The surface of ZapA that this nanobody covers is mostly helical, with a short stretch of loop, and it mixes hydrophobic side chains with charged and polar ones. The target is the cell division protein ZapA from Larsenimonas. Every structure and binding outcome described here is computed rather than measured.

Target sequence: MSEASRHTVEVTLLGRTYLVNCSDEEESALVDAARYLDTALEGIHGQRKVTDITKVALMAGLNITHELMEERQKRREAEDVAERAGDALERAVRRARGTPRS

Starting nanobody: QVQLVESGGGLVQPGGRLRLSCAASGFSFSTAIMQWYRQSPGTERELVAAIVVGFGVTDYGDSVKGRFTISRDNAKTTVYLEMNSLKPEDTATYYCSAIRGPEQYWGRGTQVTVSS

Predicted complex (target, then binder):
């Protein structure tokens, strides 16, 4: 059995290459995440010659963290809707049983 | 559909002030990165200012630090650029830009001309 499916992947962030060790199963997600992060980094960096890279990275991190927080809230709201729909179905079933005779 | 509509450009004398507006619609404003870019004919676009809308964290191009201020109004989904101490070299078309996830959007631009 092959446990040696790990390899090195290059990701580019603000024009710099980083080597990351990952599995074949992780590679697609890693590449997608790096591209997502780099879009935010490049948007804040703006191809400037002189800039505070630490501040750019922190601003990108805050942006992505806020996106995560909003997706988590949307997930909680969807779960609440599903719960209310289940409750409504249960009430409908009880009403149907309470008025037998088709 | 995403829309970014700039306004507030015009002709102003050196040392003057202008306030640009960018009305945004069609995407989640609160999770966007909003930017102002500018471009003069024959040059590359230059980042002027950026704001992480959700937290109001900002950064500026070196040539405008201390003179320009980016801000937003979440209720109006609008980004502003307050430009003070304007110089002839600030003459350009100013573009609003938005980044939302992996997407970047651009407005049509508004002209700012600084001339005596």
């Amino acid at each position: 059995m092959s446990e040696a499916s790990r390899h090195t992947v290059e990701v580019t962030l603000l024009g710099r290459t980083y080597l990351v060790n990952c599995s074949d199963e992780e590679e697609s997600a890693l590449v997608d995440a790096a591209r997502y992060l780099d879009t935010a980094l490049e948007g804040i960096h703006g191809q400037r010659k002189v800039t505070d890279i630490t501040k750019v990275a922190l601003m990108a991190g805050l942006n992505i963290t806020h996106e995560l927080m909003e997706e988590r809230q949307k997930r909680r709201e969807a779960e609440d809707v599903a719960e209310r729909a289940g409750d409504a179905l249960e009430r409908a079933v009880r009403r149907a049983r309470g008025t037998p005779r088709s | 559909q995403v829309q970014l509509v700039e306004s507030g450009g015009g002709l102003v004398q050196p040392g003057g002030r202008l306030r640009l507006s960018c009305a945004a619609s069609g995407f989640s404003f609160s999770t966007a990165i909003m930017q102002w870019y500018r471009q003069s004919p024959g040059t590359e676009r230059e980042l002027v200012a950026a704001i992480v809308v959700g937290f109001g964290v900002t950064d500026y191009g070196d040539s405008v630090k201390g003179r320009f201020t980016i801000s937003r109004d979440n209720a109006k989904t609008t980004v502003y650029l307050e430009m003070n101490s304007l110089k002839p070299e600030d003459t350009a078309t100013y573009y609003c830009s938005a980044i939302r996830g992996p997407e970047q959007y651009w407005g049509r631009g508004t002209q700012v001309t600084v001339s005596s």

Residues are numbered sequentially along each chain, not by an antibody scheme. Each mutant is made from the running best and compared with it, beginning with the starting nanobody.

## Mutant 1: Ser30Arg

The predicted verdict on Ser30Arg, in CDR1, is roughly steady binding. The serine hydrogen-bonds to the target's Glu70 and makes a backbone hydrogen bond with its His66, whereas arginine only grazes them. No salt bridge forms, yet losing the old bonds costs little, which suggests a forgiving position. The running best stays.

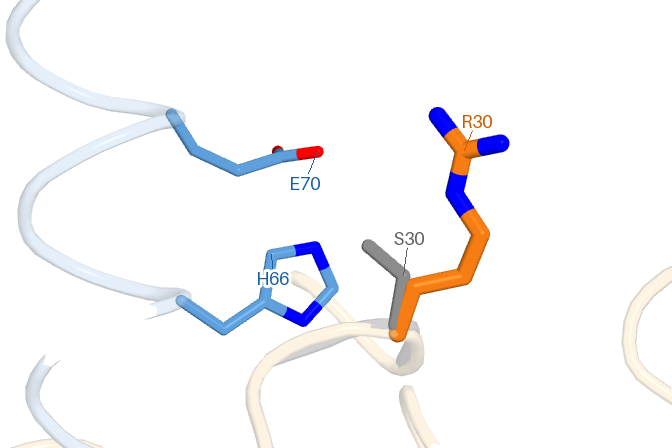
Ser30Arg beside target His66 and Glu70, with the old side chain gray, the new one orange and the target's residues blue. Here and below, any dashes link polar atoms that lie close in one sampled model; some don't hold up in repeat predictions, and the text doesn't count them.

## Mutant 2: Val57Ala/Gly101Leu

Val57Ala/Gly101Leu is predicted to destabilize the complex. In CDR2, alanine still rests on the target's Met59, as valine does. In CDR3, leucine trades the glycine's backbone hydrogen bond with target Glu67 for packing against Tyr36, Thr39, Ala40, Ile64 and Glu67. The binder's Gln35 also gains a hydrogen bond to the backbone of target Gly43, and its Leu47 reaches target His45. The added contact may not repay the lost bond or glycine's flexibility, but either mutation could be responsible. Neither is kept.

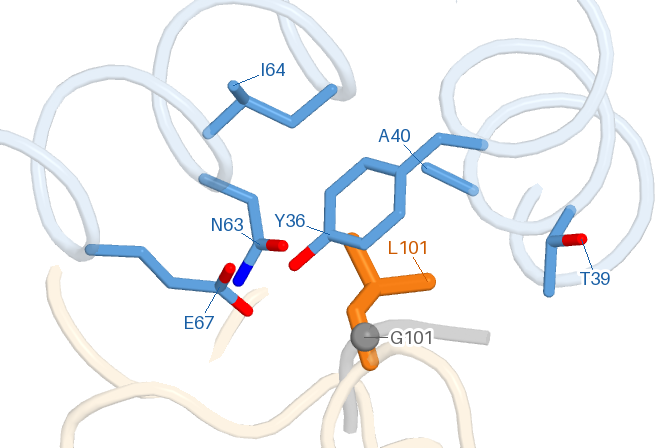
Gly101Leu with target Tyr36, Thr39, Ala40, Asn63, Ile64 and Glu67.

## Mutant 3: Ile33Ser/Ala50Lys

The Ile33Ser/Ala50Lys mutant is expected to associate far less readily than the running best. Ile33, in CDR1, packs against target Ala40, Ile44 and Asn63, while Ala50, in CDR2, lies just within reach of Ile44 and Met59. The mutant has no reliable placement on the target, so its contacts are unknown. Removing hydrophobic bulk and putting a charge beside this greasy patch are both plausible causes. The pair is dropped.

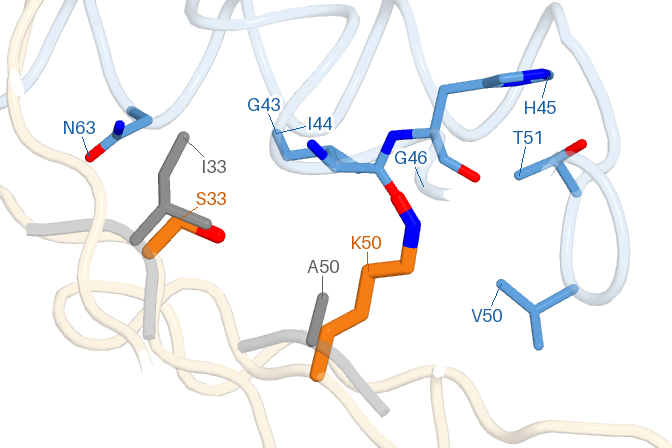
Ile33Ser/Ala50Lys near target Gly43, Ile44, His45, Gly46 and Asn63.

## Mutant 4: Asp59Val

With Asp59Val, the binder is predicted to bind far more weakly. This CDR2 aspartate forms salt bridges with the target's Arg48 and Lys55 and lies against Lys55 and Met59. Valine cannot pair with a positive charge, which probably explains why no convincing complex emerges. Asp59 stays.

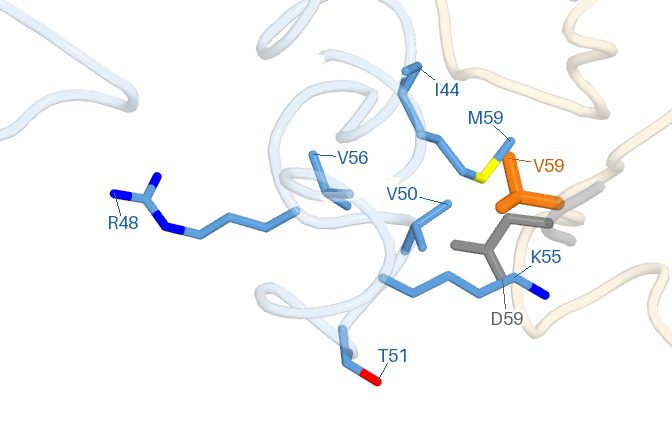
Asp59Val among target Ile44, Arg48, Val50, Lys55 and Met59.

## Mutant 5: Ile99Arg

The computed verdict on Ile99Arg is reduced binding. The CDR3 isoleucine packs on target Thr39 and Gly43. Arginine keeps touching Thr39 and hydrogen-bonds to its backbone, but leaves Gly43. Elsewhere, binder Ser28 bonds to target Glu70 and binder Gln35 to the Gly43 backbone. A compact hydrophobic residue seems to suit this spot better than a long charged one, even with the extra hydrogen bonds. Ile99 is retained.

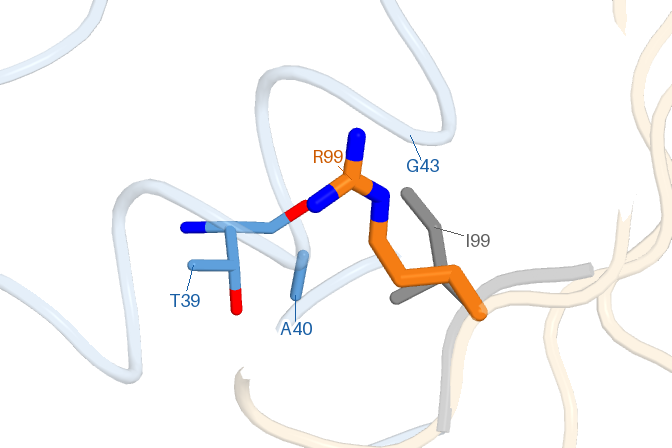
Ile99Arg with target Thr39, Ala40 and Gly43.

## Mutant 6: Val57Ile/Gly101Phe

Val57Ile/Gly101Phe undermines the modelled interaction. Isoleucine preserves the contact with target Met59, while phenylalanine lies against target Arg35, Tyr36 and Thr39 and gives up the backbone bond to Glu67. The bond from binder Gln35 appears again, but binder Leu47 loses target Arg48 and binder Pro102 loses target Tyr36. Both bulky replacements for Gly101 sacrifice the same bond, which points toward that position, although each comes with a change at Val57. The running best stands.

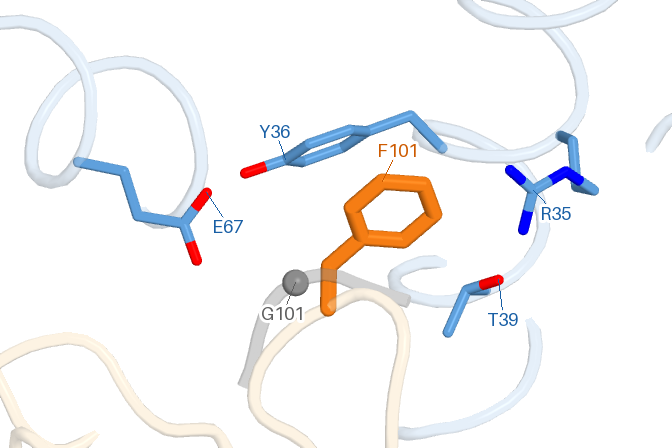
Gly101Phe with target Arg35, Tyr36, Thr39 and Glu67.

## Mutant 7: Thr58Arg/Asp59His

For Thr58Arg/Asp59His, predicted binding is much worse. In the running best, Thr58 of CDR2 makes a backbone hydrogen bond with target Lys55, next to the salt bridges of Asp59. The mutant cannot be placed with confidence. It removes a negative charge and adds a positive one near a basic patch, a likely mismatch that agrees with Asp59Val, though the share of each mutation is unknown. Both are discarded.

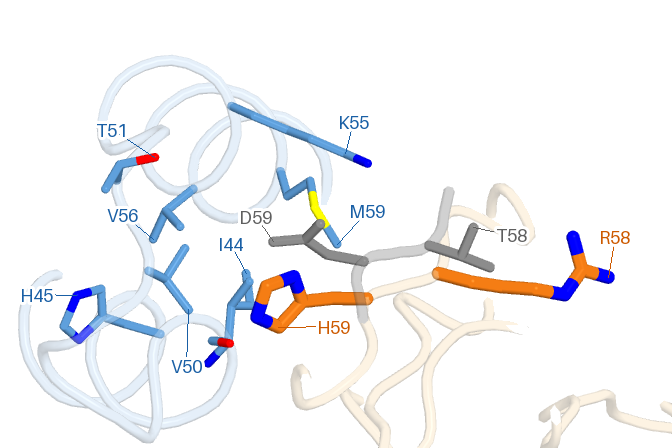
Thr58Arg/Asp59His near target Ile44, Val50, Lys55, Val56 and Met59.

## Mutant 8: Gly54Ala/Phe55Leu

In the prediction, Gly54Ala/Phe55Leu greatly destabilizes the complex. Within CDR2, Gly54 only brushes target His66, while the Phe55 ring packs against Leu62 and His66. No trustworthy binding mode remains. Leucine lacks the flat aromatic face and alanine restricts the backbone, and this mutant alone cannot separate those effects. Neither is carried forward.

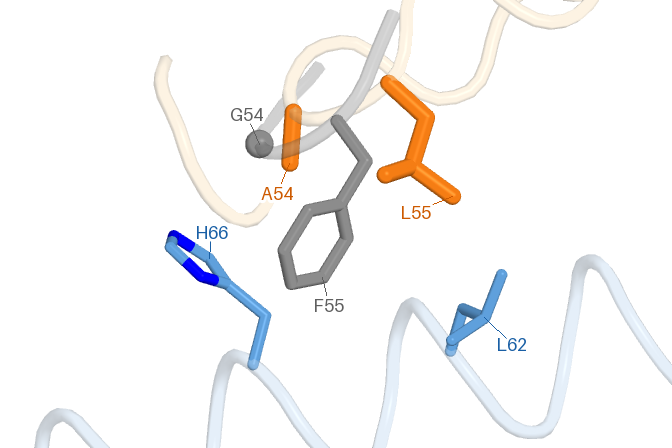
Gly54Ala/Phe55Leu beside target Leu62 and His66.

## Mutant 9: Ala32Val

The Ala32Val mutant is predicted to associate about as readily as the running best. Both side chains at this CDR1 position make only glancing contact with target Asn63, so the added bulk offers the interface little. The neighboring Thr31 loses its backbone hydrogen bond with Asn63 at no evident cost. The mutation is not adopted.

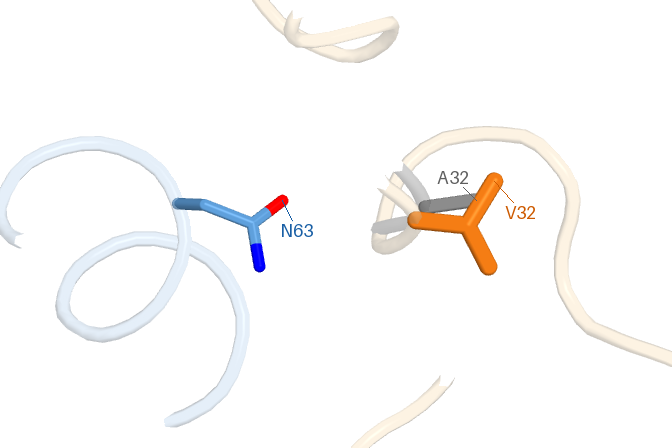
Ala32Val beside target Asn63.

## Mutant 10: Val52Tyr

With Val52Tyr, the nanobody is expected to bind far more weakly. The CDR2 valine sits against target Met59 and Asn63, and the tyrosine version finds no dependable position on the target. A large ring probably cannot fit the space that a small branched side chain fills. Val52 stays.

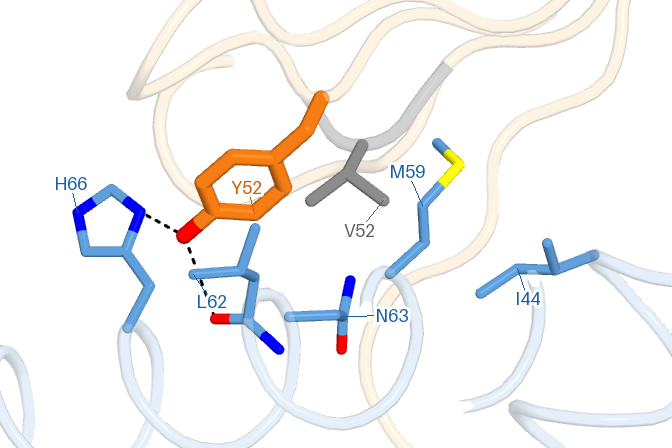
Val52Tyr with target Ile44, Met59, Leu62, Asn63 and His66.

## Mutant 11: Ile33Met

The verdict on Ile33Met is sharply reduced binding in the model. Isoleucine's packing on target Ala40, Ile44 and Asn63 gives way to an uncertain complex. Methionine is also hydrophobic, but it is longer, unbranched and more flexible, so shape appears to matter here as well as greasiness. Ile33 is retained.

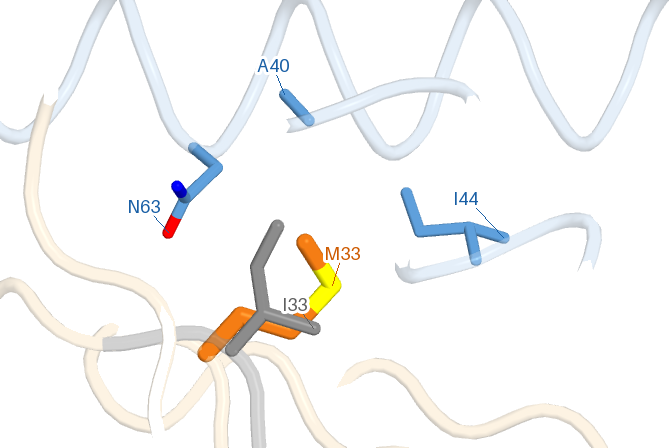
Ile33Met with target Ala40, Ile44 and Asn63.

## Mutant 12: Ala50Pro

Ala50Pro is predicted to reinforce the interaction. Where alanine only skims target Ile44 and Met59, proline packs against Ile44. Binder Gln35 gains its hydrogen bond to the backbone of target Gly43, while binder Leu47 loses Arg48 and binder Ile99 loses Gly43. The Gln35 bond also occurs in mutants that fare worse, so the likelier explanation is the compact, nonpolar ring meeting Ile44. This mutant becomes the running best.

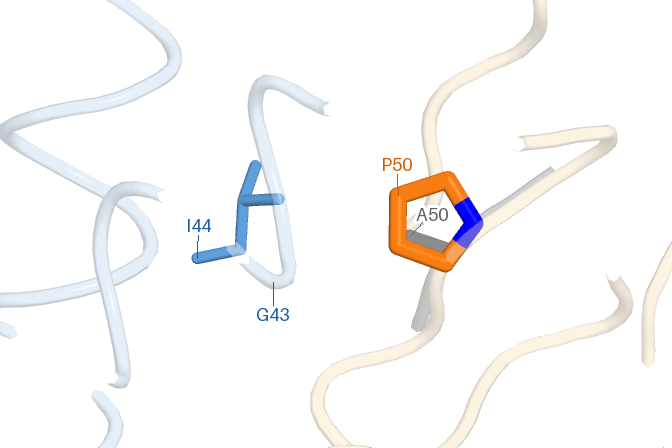
Ala50Pro with target Gly43 and Ile44.

## Mutant 13: Gly54Ala

With Gly54Ala, now on the Pro50 background, computed binding holds about steady. Alanine turns a passing contact with target His66 into packing, and binder Gln35 packs on target Gly43, without clear benefit. This tolerance suggests that Phe55Leu is the main problem in Mutant 8, although the backgrounds differ. Gly54 stays.

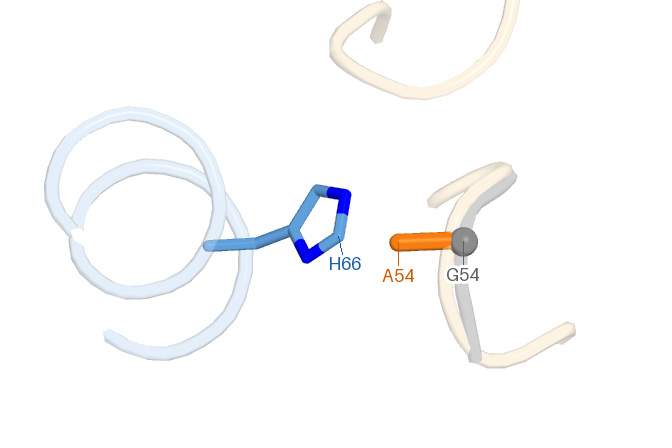
Gly54Ala beside target His66.

## Mutant 14: Ala32Leu/Pro102Met

Ala32Leu/Pro102Met is predicted to stabilize the complex. Leucine, like alanine, hardly reaches target Asn63. In CDR3, methionine keeps the proline's contact with target Tyr36 and extends to Arg35. Binder Ser30 also adds a hydrogen bond to target His66, and binder Leu47 regains Arg48. A flexible nonpolar chain lying along the tyrosine ring and the arginine's stem is a plausible source of the gain, but neither mutation is tested alone. Both enter the running best.

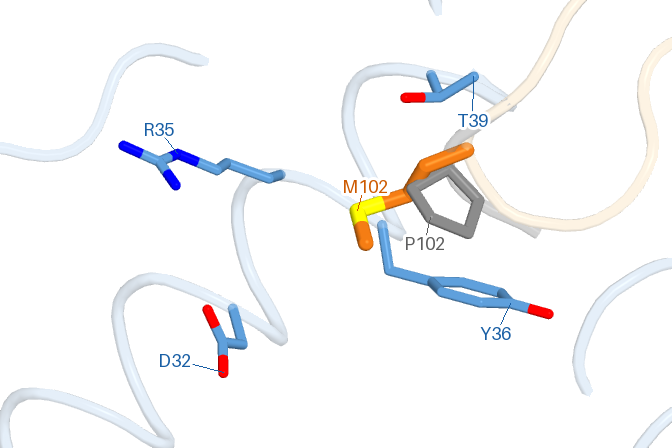
Pro102Met with target Asp32, Arg35, Tyr36 and Thr39.

## Mutant 15: Ile33Pro/Thr58Ser

The Ile33Pro/Thr58Ser mutant is expected to associate much less readily than the running best. Ile33 supplies the packing around target Ile44, and Thr58 the backbone bond with target Lys55. The mutant yields no credible arrangement to inspect. Serine could in principle keep a backbone bond, so suspicion falls on proline, in line with the other replacements of Ile33. The pair is set aside.

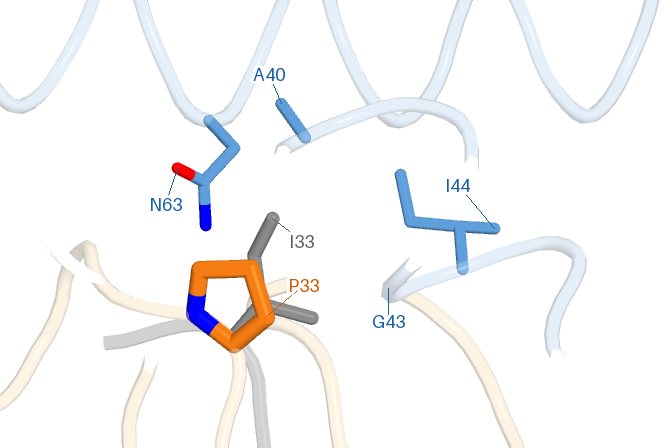
Ile33Pro with target Ala40, Gly43, Ile44 and Asn63.

## Mutant 16: Ser30Pro

With Ser30Pro, the binder is predicted to bind about as strongly as the running best. Proline replaces the serine's hydrogen bonds to target His66 with simple packing. As with arginine, those bonds appear dispensable. The running best is unchanged.

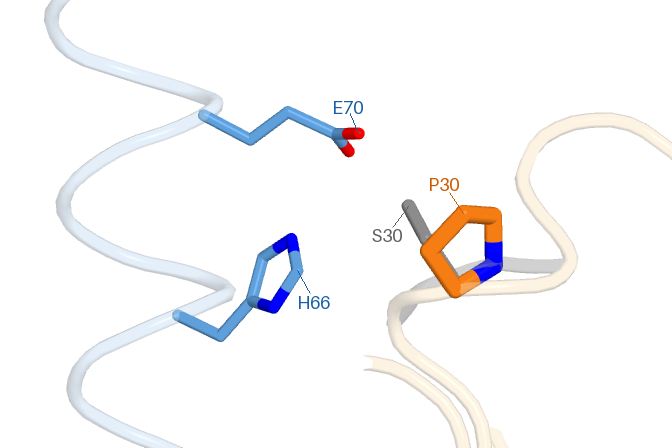
Ser30Pro beside target His66 and Glu70.

## What this target wants

The best design overall is Mutant 14, which carries Ala32Leu/Ala50Pro/Pro102Met. Its predicted binding is far better than that of the starting nanobody, and its modelled interface is moderately confident.

Final nanobody: QVQLVESGGGLVQPGGRLRLSCAASGFSFSTLIMQWYRQSPGTERELVAPIVVGFGVTDYGDSVKGRFTISRDNAKTTVYLEMNSLKPEDTATYYCSAIRGMEQYWGRGTQVTVSS

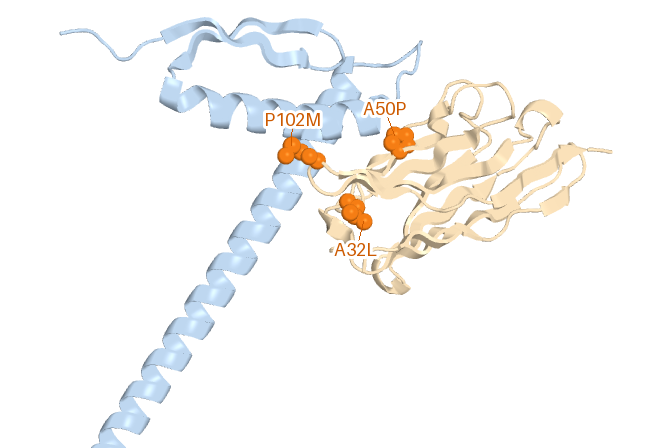
The whole final complex, with the target pale blue, the binder pale orange and the side chains that differ from the start as orange spheres.

The predictions favor closely fitted nonpolar side chains around the target's Ile44, Met59 and Asn63: branched Ile33, compact Pro50 and small Val52 on the binder. They also favor an acidic residue at binder position 59, facing target Arg48 and Lys55, and probably an aromatic ring at 55, against Leu62 and His66. In CDR3, they prefer isoleucine at 99 against target Thr39, probably glycine at 101, and methionine at 102 along Arg35 and Tyr36, the last supported only together with Leu32.

Binder positions 30, 32 and 54 tolerate the substitutions tried in isolation. The changes to avoid, according to the predictions, are reshaping Ile33, putting a large ring at 52, removing the charge of Asp59 and placing arginine at 99. Bulk at 101 and lysine at 50 are also suspect, even where a larger side chain promises more contact.